Designing a minibinder for a GIY-YIG domain-containing protein

The target is a GIY-YIG domain-containing protein. The site of interest on it combines the faces of neighbouring strands, nearby loops and one side of a helix.

Target sequence: MNCKNTPTQRKRRTDRNHAIYELFCEVTGESYIGLTVVSGTALSSVRGRFNRHLSRANTESKDWNLCEALRTYGREGFTPYLLEVVRGKTAAHARERELTAIMKPALNTL

The starting minibinder, 69 residues long: SLRERIERSFAEVAGLMSSGQQRRFRRALDELLERGDHKELMAVAHEVGVPEVYAAAQDLVRAYKAERQ

In silico complex, binder last:
């Protein structure tokens, strides 16, 4: 690789689309709100992120409320929803905070 | 008090929905109250696509499940 490089004119990850998603627990009615970079379609990115939450539920040291619910109710207990697509990392994080303030998701760990 | 909470929550978000969406939302609330079936309520809320409506629907599903033992 290499060119070396001229490190100019390249699209940065901070300019990428981000998907804000919800994992809704069908058993309790509680939700988790998260953010992931879009790779491919927004929906496939959310599904991939959901699969990673599931696979890491036993070992993840963060997101304790979500991980406990995932261990308890499994994949079948949750429905992933795509909420919004937002371009740019800063804008996406700001919007995620706005949605969290509105929805007050019980499964998010502060 | 669940019925009262439902009427208050609906009144707060009704203006964010079209008349057709409001009618569908009301039917979905009836399904939740009468049969414990939240599926249509969640479907309507996500179809509307307005965060305050999502939040209201989820709060009501949570409240229903907390009161049913």
């Amino acid at each position: 690789m290499n060119c070396k490089n001229t490190p100019t004119q390249r699209k940065r990850r901070t300019d990428r689309n981000h998907a804000i998603y919800e994992l809704f627990c069908e058993v309790t009615g509680e939700s988790y709100i998260g953010l992931t970079v879009v790779s491919g379609t927004a929906l496939s990115s959310v599904r991939g992120r959901f699969n990673r939450h599931l696979s890491r539920a036993n070992t993840e040291s963060k997101d304790w409320n979500l991980c406990e619910a995932l261990r308890t109710y499994g994949r079948e207990g949750f429905t992933p929803y795509l909420l919004e697509v937002v371009r740019g990392k800063t804008a996406a994080h700001a919007r995620e905070r706005e949605l969290t303030a509105i929805m007050k998701p019980a499964l998010n760990t502060l | 008090s669940l019925r009262e909470r439902i009427e208050r929550s609906f009144a707060e978000v009704a203006g964010l929905m079209s008349s057709g969406q409001q009618r569908r939302f009301r039917r979905a609330l009836d399904e939740l109250l009468e049969r414990g079936d939240h599926k249509e309520l969640m479907a309507v809320a996500h179809e509307v696509g307005v965060p305050e409506v999502y939040a209201a629907a989820q709060d009501l599903v949570r409240a229903y499940k907390a009161e049913r033992q």

The binder's third helix meets the target's Glu22, Phe24, Glu26 and Tyr81. Its fourth helix runs from the target's helical Leu99, Ile102 and Met103, across the strands, to the loop around Thr28. Each candidate makes one swap in the parent, meaning the best binder design so far. All structures and outcomes here come from computation, and none has been measured in a laboratory.

The first candidate puts phenylalanine in place of His46, a third-helix residue that hydrogen-bonds to the target's Glu22 and rests against its Tyr81. The result is a far poorer predicted binder, with no reliable placement on the target. Phenylalanine keeps a ring but has no nitrogen to offer Glu22, which may be the trouble.

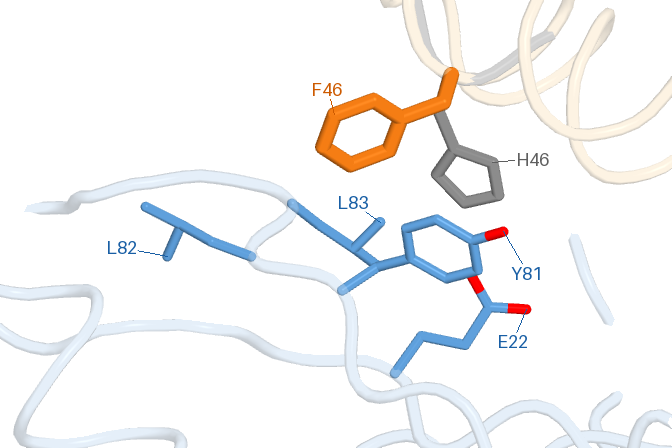
Phenylalanine (orange) in place of His46 (gray), overlaid on the parent's pose, with target Glu22, Tyr81, Leu82 and Leu83 in blue. In every panel, a dashed line is a polar contact in that particular model; only those that persist from model to model count as bonds in the text.

Valine in place of His46 brings a small, branched side chain to the same spot by target Glu22 and Tyr81. This too is a much poorer predicted binder, and its position on the target is uncertain. Valine supplies neither the ring nor the hydrogen bond.

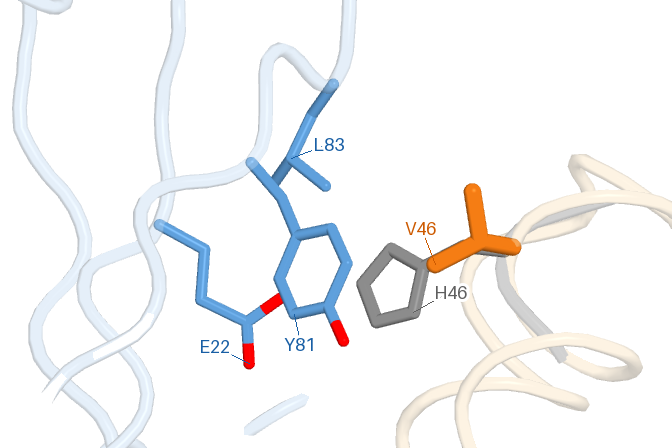
Valine in place of His46, overlaid on the parent's pose near target Glu22, Tyr81 and Leu83.

Near the end of the fourth helix, leucine goes in place of Lys65, which hydrogen-bonds to the backbone of target Glu26 and Val27 and leans on Val27 and Thr28. The candidate is a better predicted binder and becomes the parent. Leucine keeps only the contact with Thr28. Possibly a snug nonpolar contact is worth more here than hydrogen bonds from a flexible lysine, which must compete with water.

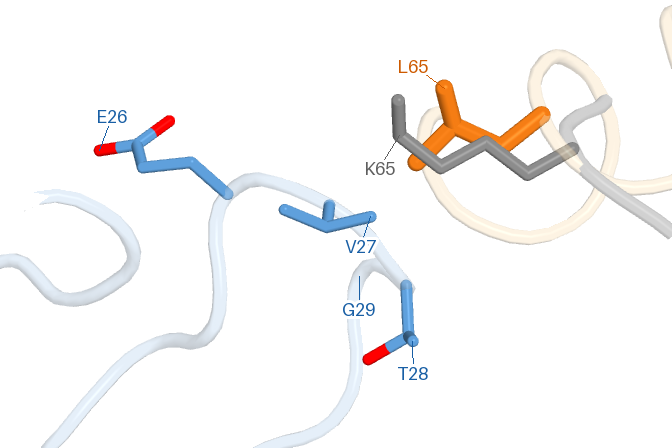
Leucine in place of Lys65, beside the target loop from Glu26 to Gly29.

Next comes aspartate in place of His46, the partner of target Glu22 and Tyr81. It makes a far poorer predicted binder, without a trustworthy bound arrangement. The ring is gone, and a negative charge beside Glu22 probably adds repulsion.

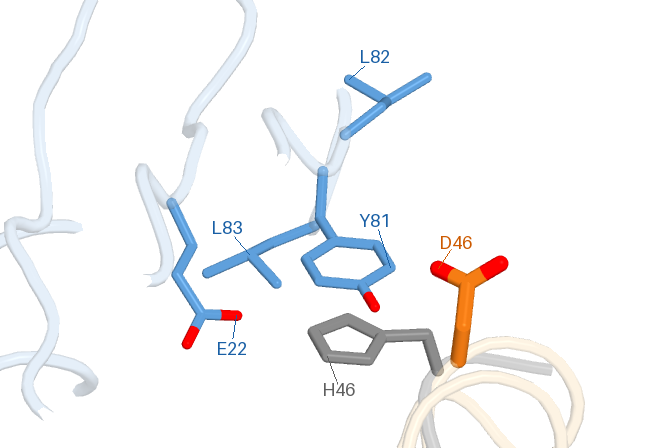
Aspartate in place of His46, overlaid on the parent's pose near target Glu22 and Tyr81.

Asparagine in place of Leu65 makes the side chain lying against target Thr28 polar. The predicted binder is much poorer, and it shifts on the target. Asn65 finds no lasting partner. Among other changes, binder Tyr54 leaves target Leu83 and hydrogen-bonds to target Glu22, while binder Gln58 loses its bond to that glutamate. Leucine may therefore help hold the whole helix in position.

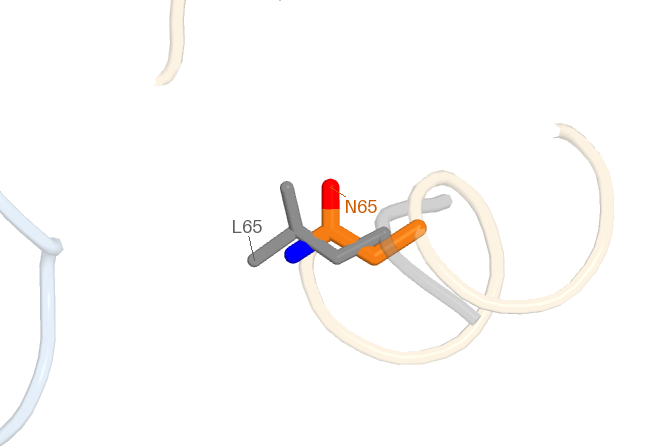
Asparagine in place of Leu65, with the parent overlaid on the new pose and no target residue near enough to draw.

Midway along the fourth helix, tyrosine goes in place of Gln58, which hydrogen-bonds to target Glu22 and Ser31 and touches Phe24. This gives a far poorer predicted binder. Yet the tyrosine reaches widely, contacting target Phe24, Gly29, Glu30, Ser31 and Met103 and bonding to the backbone of Ala106. Perhaps the rigid ring fits too awkwardly to repay the loss of glutamine's bonds.

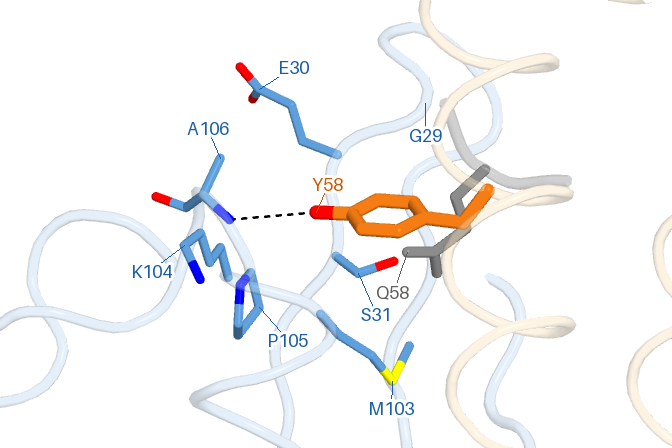
Tyrosine in place of Gln58, with target Gly29 to Ser31 and Met103 to Ala106.

Threonine in place of Val61 alters a residue that only grazes target Phe24 and Gly29. A much poorer predicted binder results. Threonine grazes the same pair, while binder Gln58 slips off Phe24 and binder His38 moves its hydrogen bond from the side chain of target Glu26 to its backbone. These small changes do not readily explain so large a loss.

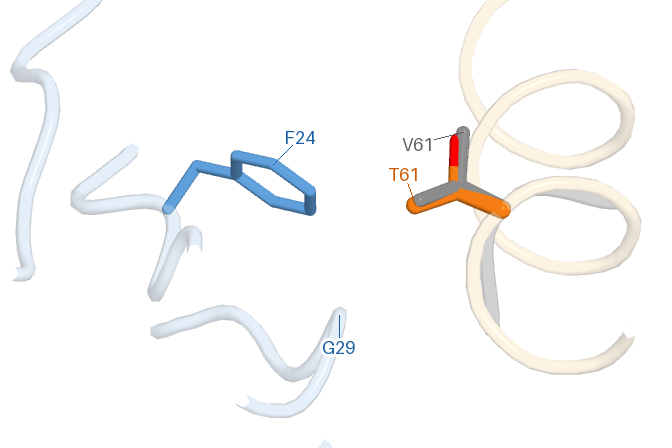
Threonine in place of Val61, near target Phe24 and Gly29.

With glutamine in place of His46, the residue facing target Glu22 and Tyr81 is neutral and able to donate a hydrogen bond. The candidate is a far poorer predicted binder, and how it would dock is unclear. Hydrogen bonding alone seems insufficient, so histidine probably suits this spot by combining a donor with a compact, flat ring.

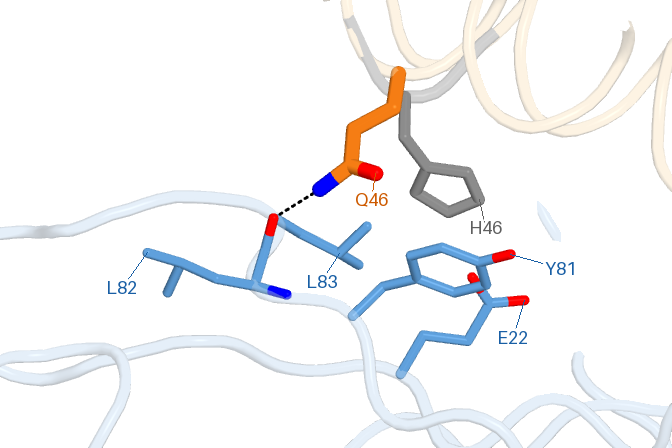
Glutamine in place of His46, with target Glu22, Tyr81, Leu82 and Leu83.

Serine in place of Leu65 puts a small hydroxyl-bearing residue where leucine meets target Thr28. The swap yields a much poorer predicted binder. Serine hardly reaches Thr28 and is probably too short to replace leucine's packing.

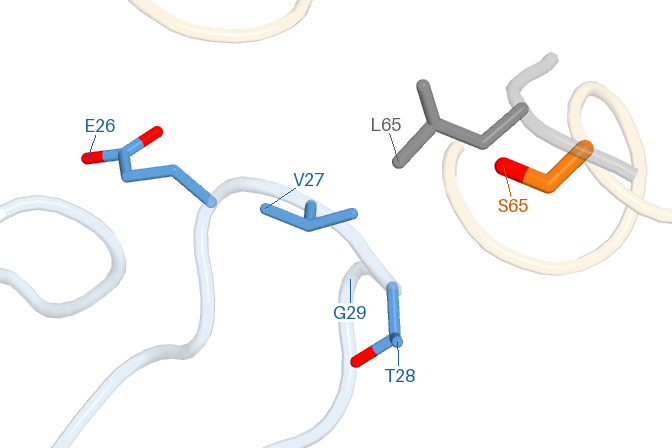
Serine in place of Leu65, beside target Glu26 to Gly29.

Valine in place of Leu65 offers target Thr28 a different nonpolar partner. It is a far poorer predicted binder than the parent. Valine still touches Thr28, while binder Val61 replaces binder Gln58 against target Phe24. Nonpolar character is apparently not enough, and valine's shorter reach and weaker preference for helices may both count against it.

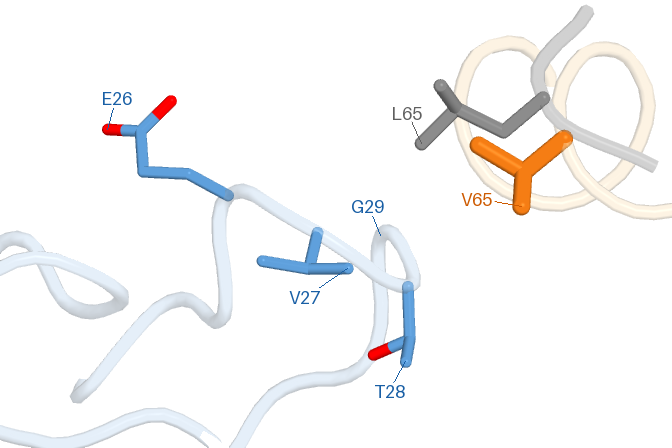
Valine in place of Leu65, beside target Glu26 to Gly29.

Another candidate has serine in place of Ala55, which sits against target Met103. As a predicted binder it is about level with the parent, so alanine stays. Serine keeps the same contact, and its hydroxyl seems to add little and cost little.

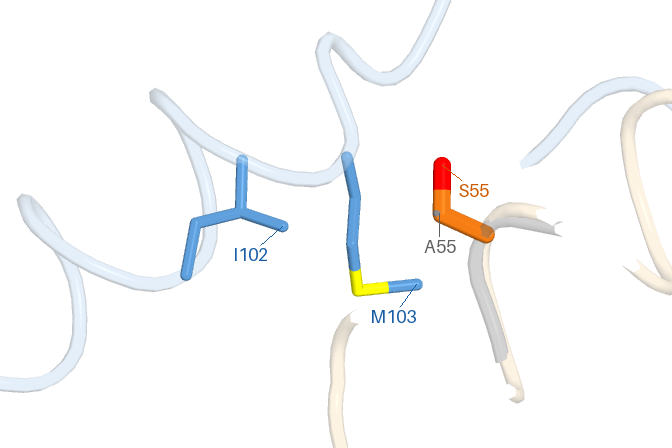
Serine in place of Ala55, near target Ile102 and Met103.

Arginine in place of Gln58 changes the residue that bonds to target Glu22 and Ser31 and lies on Phe24. This is a better predicted binder, and it becomes the parent, carrying Leu65 with it. Arginine gives up both bonds, but lies against target Phe24 and Met103 and hydrogen-bonds to the Met103 backbone. Binder Val61 also settles against Phe24. A long, flexible chain can plausibly follow this nonpolar surface and place its polar tip in a way tyrosine cannot.

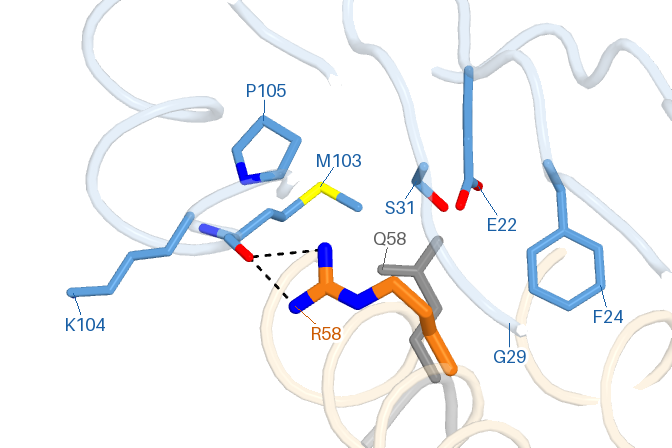
Arginine in place of Gln58, with target residues including Glu22, Phe24, Ser31 and Met103.

Isoleucine in place of Leu65 keeps the size of the side chain on target Thr28 and moves its branch point. The outcome is a much poorer predicted binder, although the Thr28 contact remains. The contacts do not explain this, but branching next to the backbone may sit less comfortably in the helix.

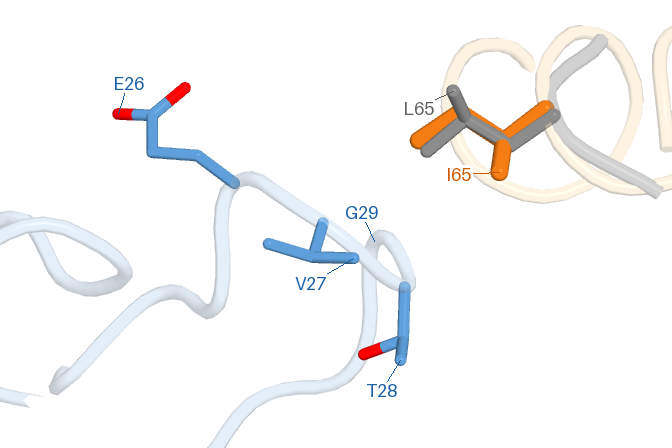
Isoleucine in place of Leu65, beside target Glu26 to Gly29.

Arginine in place of Leu65 returns a positive charge to the position by target Thr28. It makes a far poorer predicted binder. Arginine touches target Val27 and Thr28 and bonds to the Glu26 backbone, much as the original lysine did. That resemblance suggests that bonding to this loop is no substitute for leucine's fit.

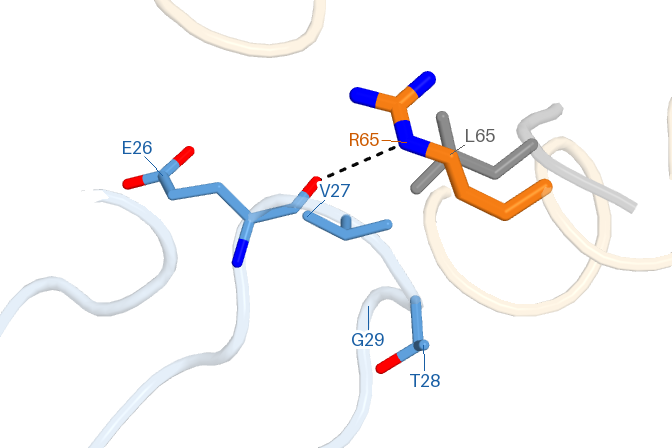
Arginine in place of Leu65, beside target Glu26 to Gly29.

Phenylalanine in place of Leu65 sets an aromatic ring at the contact with target Thr28. Here the predicted binder is much poorer, even though the ring spreads over target Val27, Thr28 and Gly29. Shape appears to matter more at this loop than the amount of surface covered.

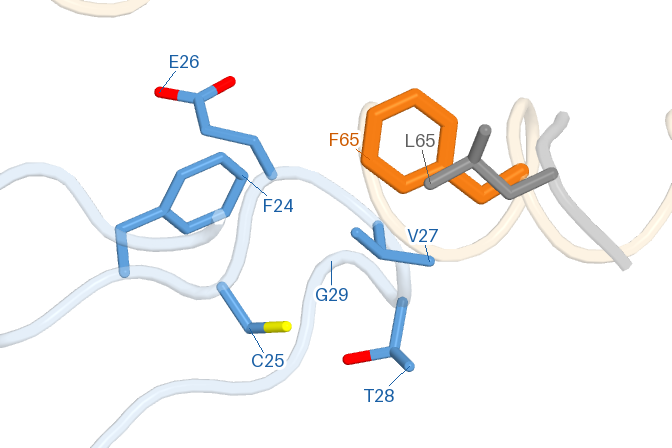
Phenylalanine in place of Leu65, with target Phe24 to Gly29.

Near the start of the fourth helix, aspartate in place of Glu52 shortens a side chain that rests on target Ile102. The candidate is a far poorer predicted binder. Aspartate only brushes Ile102. Binder His46 leaves target Glu22 and Tyr81 for the Leu82 backbone, and binder Arg58 trades its bond to target Met103 for a salt bridge with Glu22. Since the charge is unchanged, glutamate's reach probably helps keep the interface aligned.

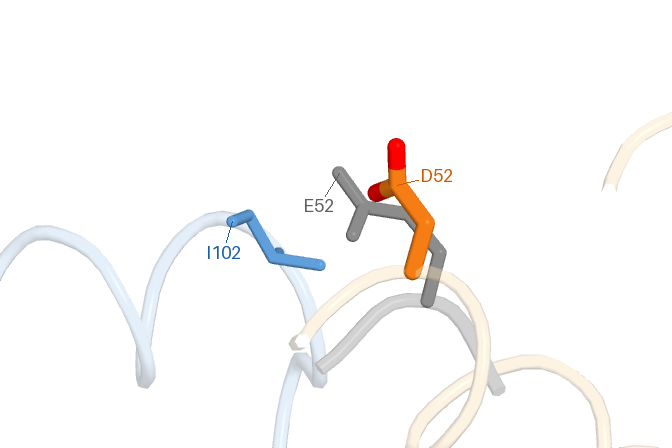
Aspartate in place of Glu52, near target Ile102.

Isoleucine in place of Glu52 makes the neighbour of target Ile102 nonpolar. This is a poorer predicted binder, though the drop is smaller than with aspartate. Ile52 makes no consistent contact with the target, which again suggests that length matters here.

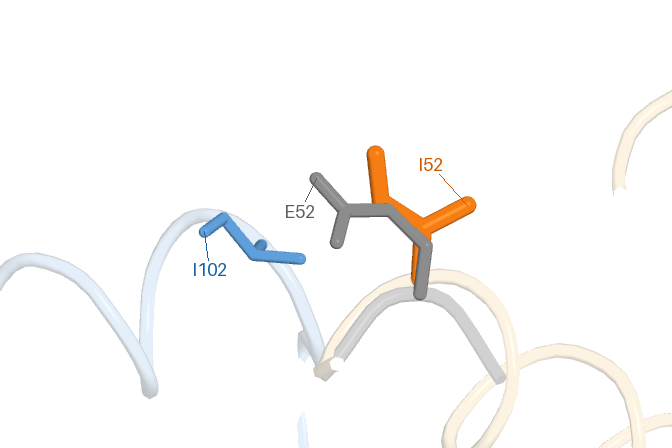
Isoleucine in place of Glu52, near target Ile102.

Lysine in place of Ala55 brings a long, charged chain to the contact with target Met103. The predicted binder is neither clearly better nor poorer, and the parent stands. Lysine touches Met103 while binder Arg58 stops packing there, so one contact may simply offset the other.

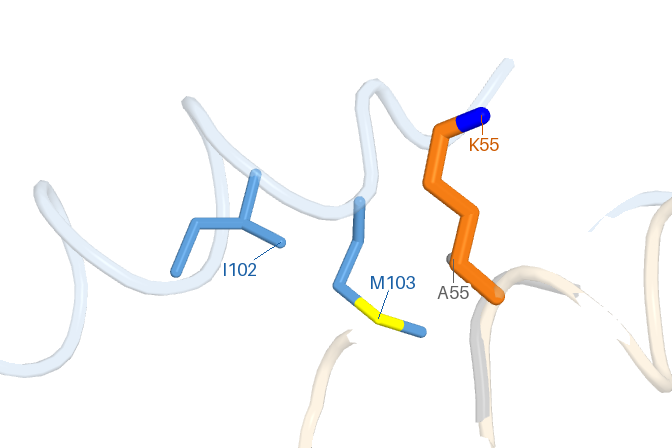
Lysine in place of Ala55, near target Ile102 and Met103.

Arginine in place of Tyr54 replaces a ring that lies against target Leu83 and Met103 and hydrogen-bonds to the Leu83 backbone. The swap gives a better predicted binder and is kept. Arginine holds both packing contacts without that bond. Binder His38 gains contact with target Phe24 as binder Val61 loses it, and binder Pro51 replaces binder Arg58 in packing against target Met103. The positive charge may suit the target's nearby Glu22 and Glu84, although no salt bridge to either appears.

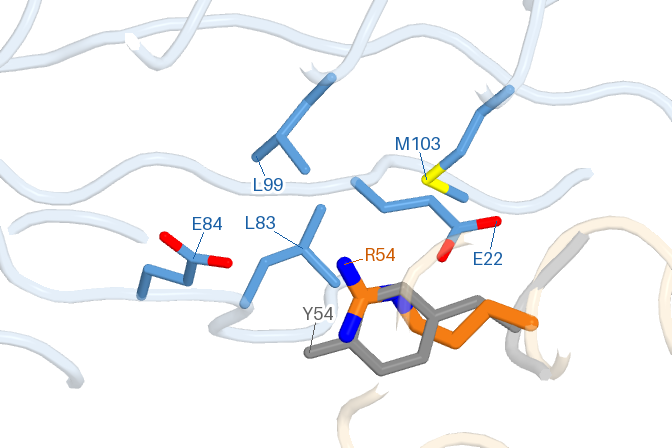
Arginine in place of Tyr54, with target Glu22, Leu83, Glu84, Leu99 and Met103.

The best design overall has leucine in place of Lys65, arginine in place of Gln58 and arginine in place of Tyr54. It is a far better predicted binder than the starting design, and its interface is modelled with confidence.

Final sequence: SLRERIERSFAEVAGLMSSGQQRRFRRALDELLERGDHKELMAVAHEVGVPEVRAAARDLVRAYLAERQ

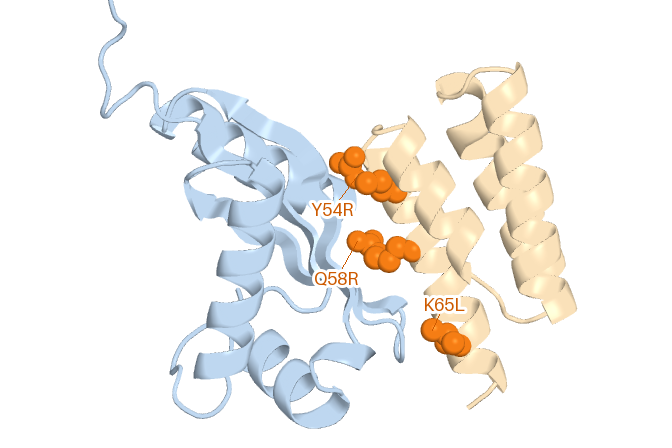
The final complex, with the target in pale blue, the binder in pale orange and the swapped side chains as orange spheres.

For this target, the predictions favor histidine at binder position 46, against target Glu22 and Tyr81, and leucine at 65, against target Thr28. Neither tolerates any replacement tried. At binder positions 54 and 58 they favor arginine, whose long chain can lie on the nonpolar patch of target Phe24, Leu83 and Met103. Position 52 does best with glutamate, which reaches target Ile102, and 61 prefers valine to threonine, while 55 accepts alanine, serine or lysine about equally. Binder His38, Met42, Pro51 and Arg62 complete the interface, the last through a salt bridge with target Glu30, but alternatives there are untested.

The predictions argue against shorter side chains at 52, tyrosine at 58, and polar, aromatic or beta-branched residues at 65. They also caution against adding contacts for their own sake: each retained swap gives up a hydrogen bond, and fit appears to count for more.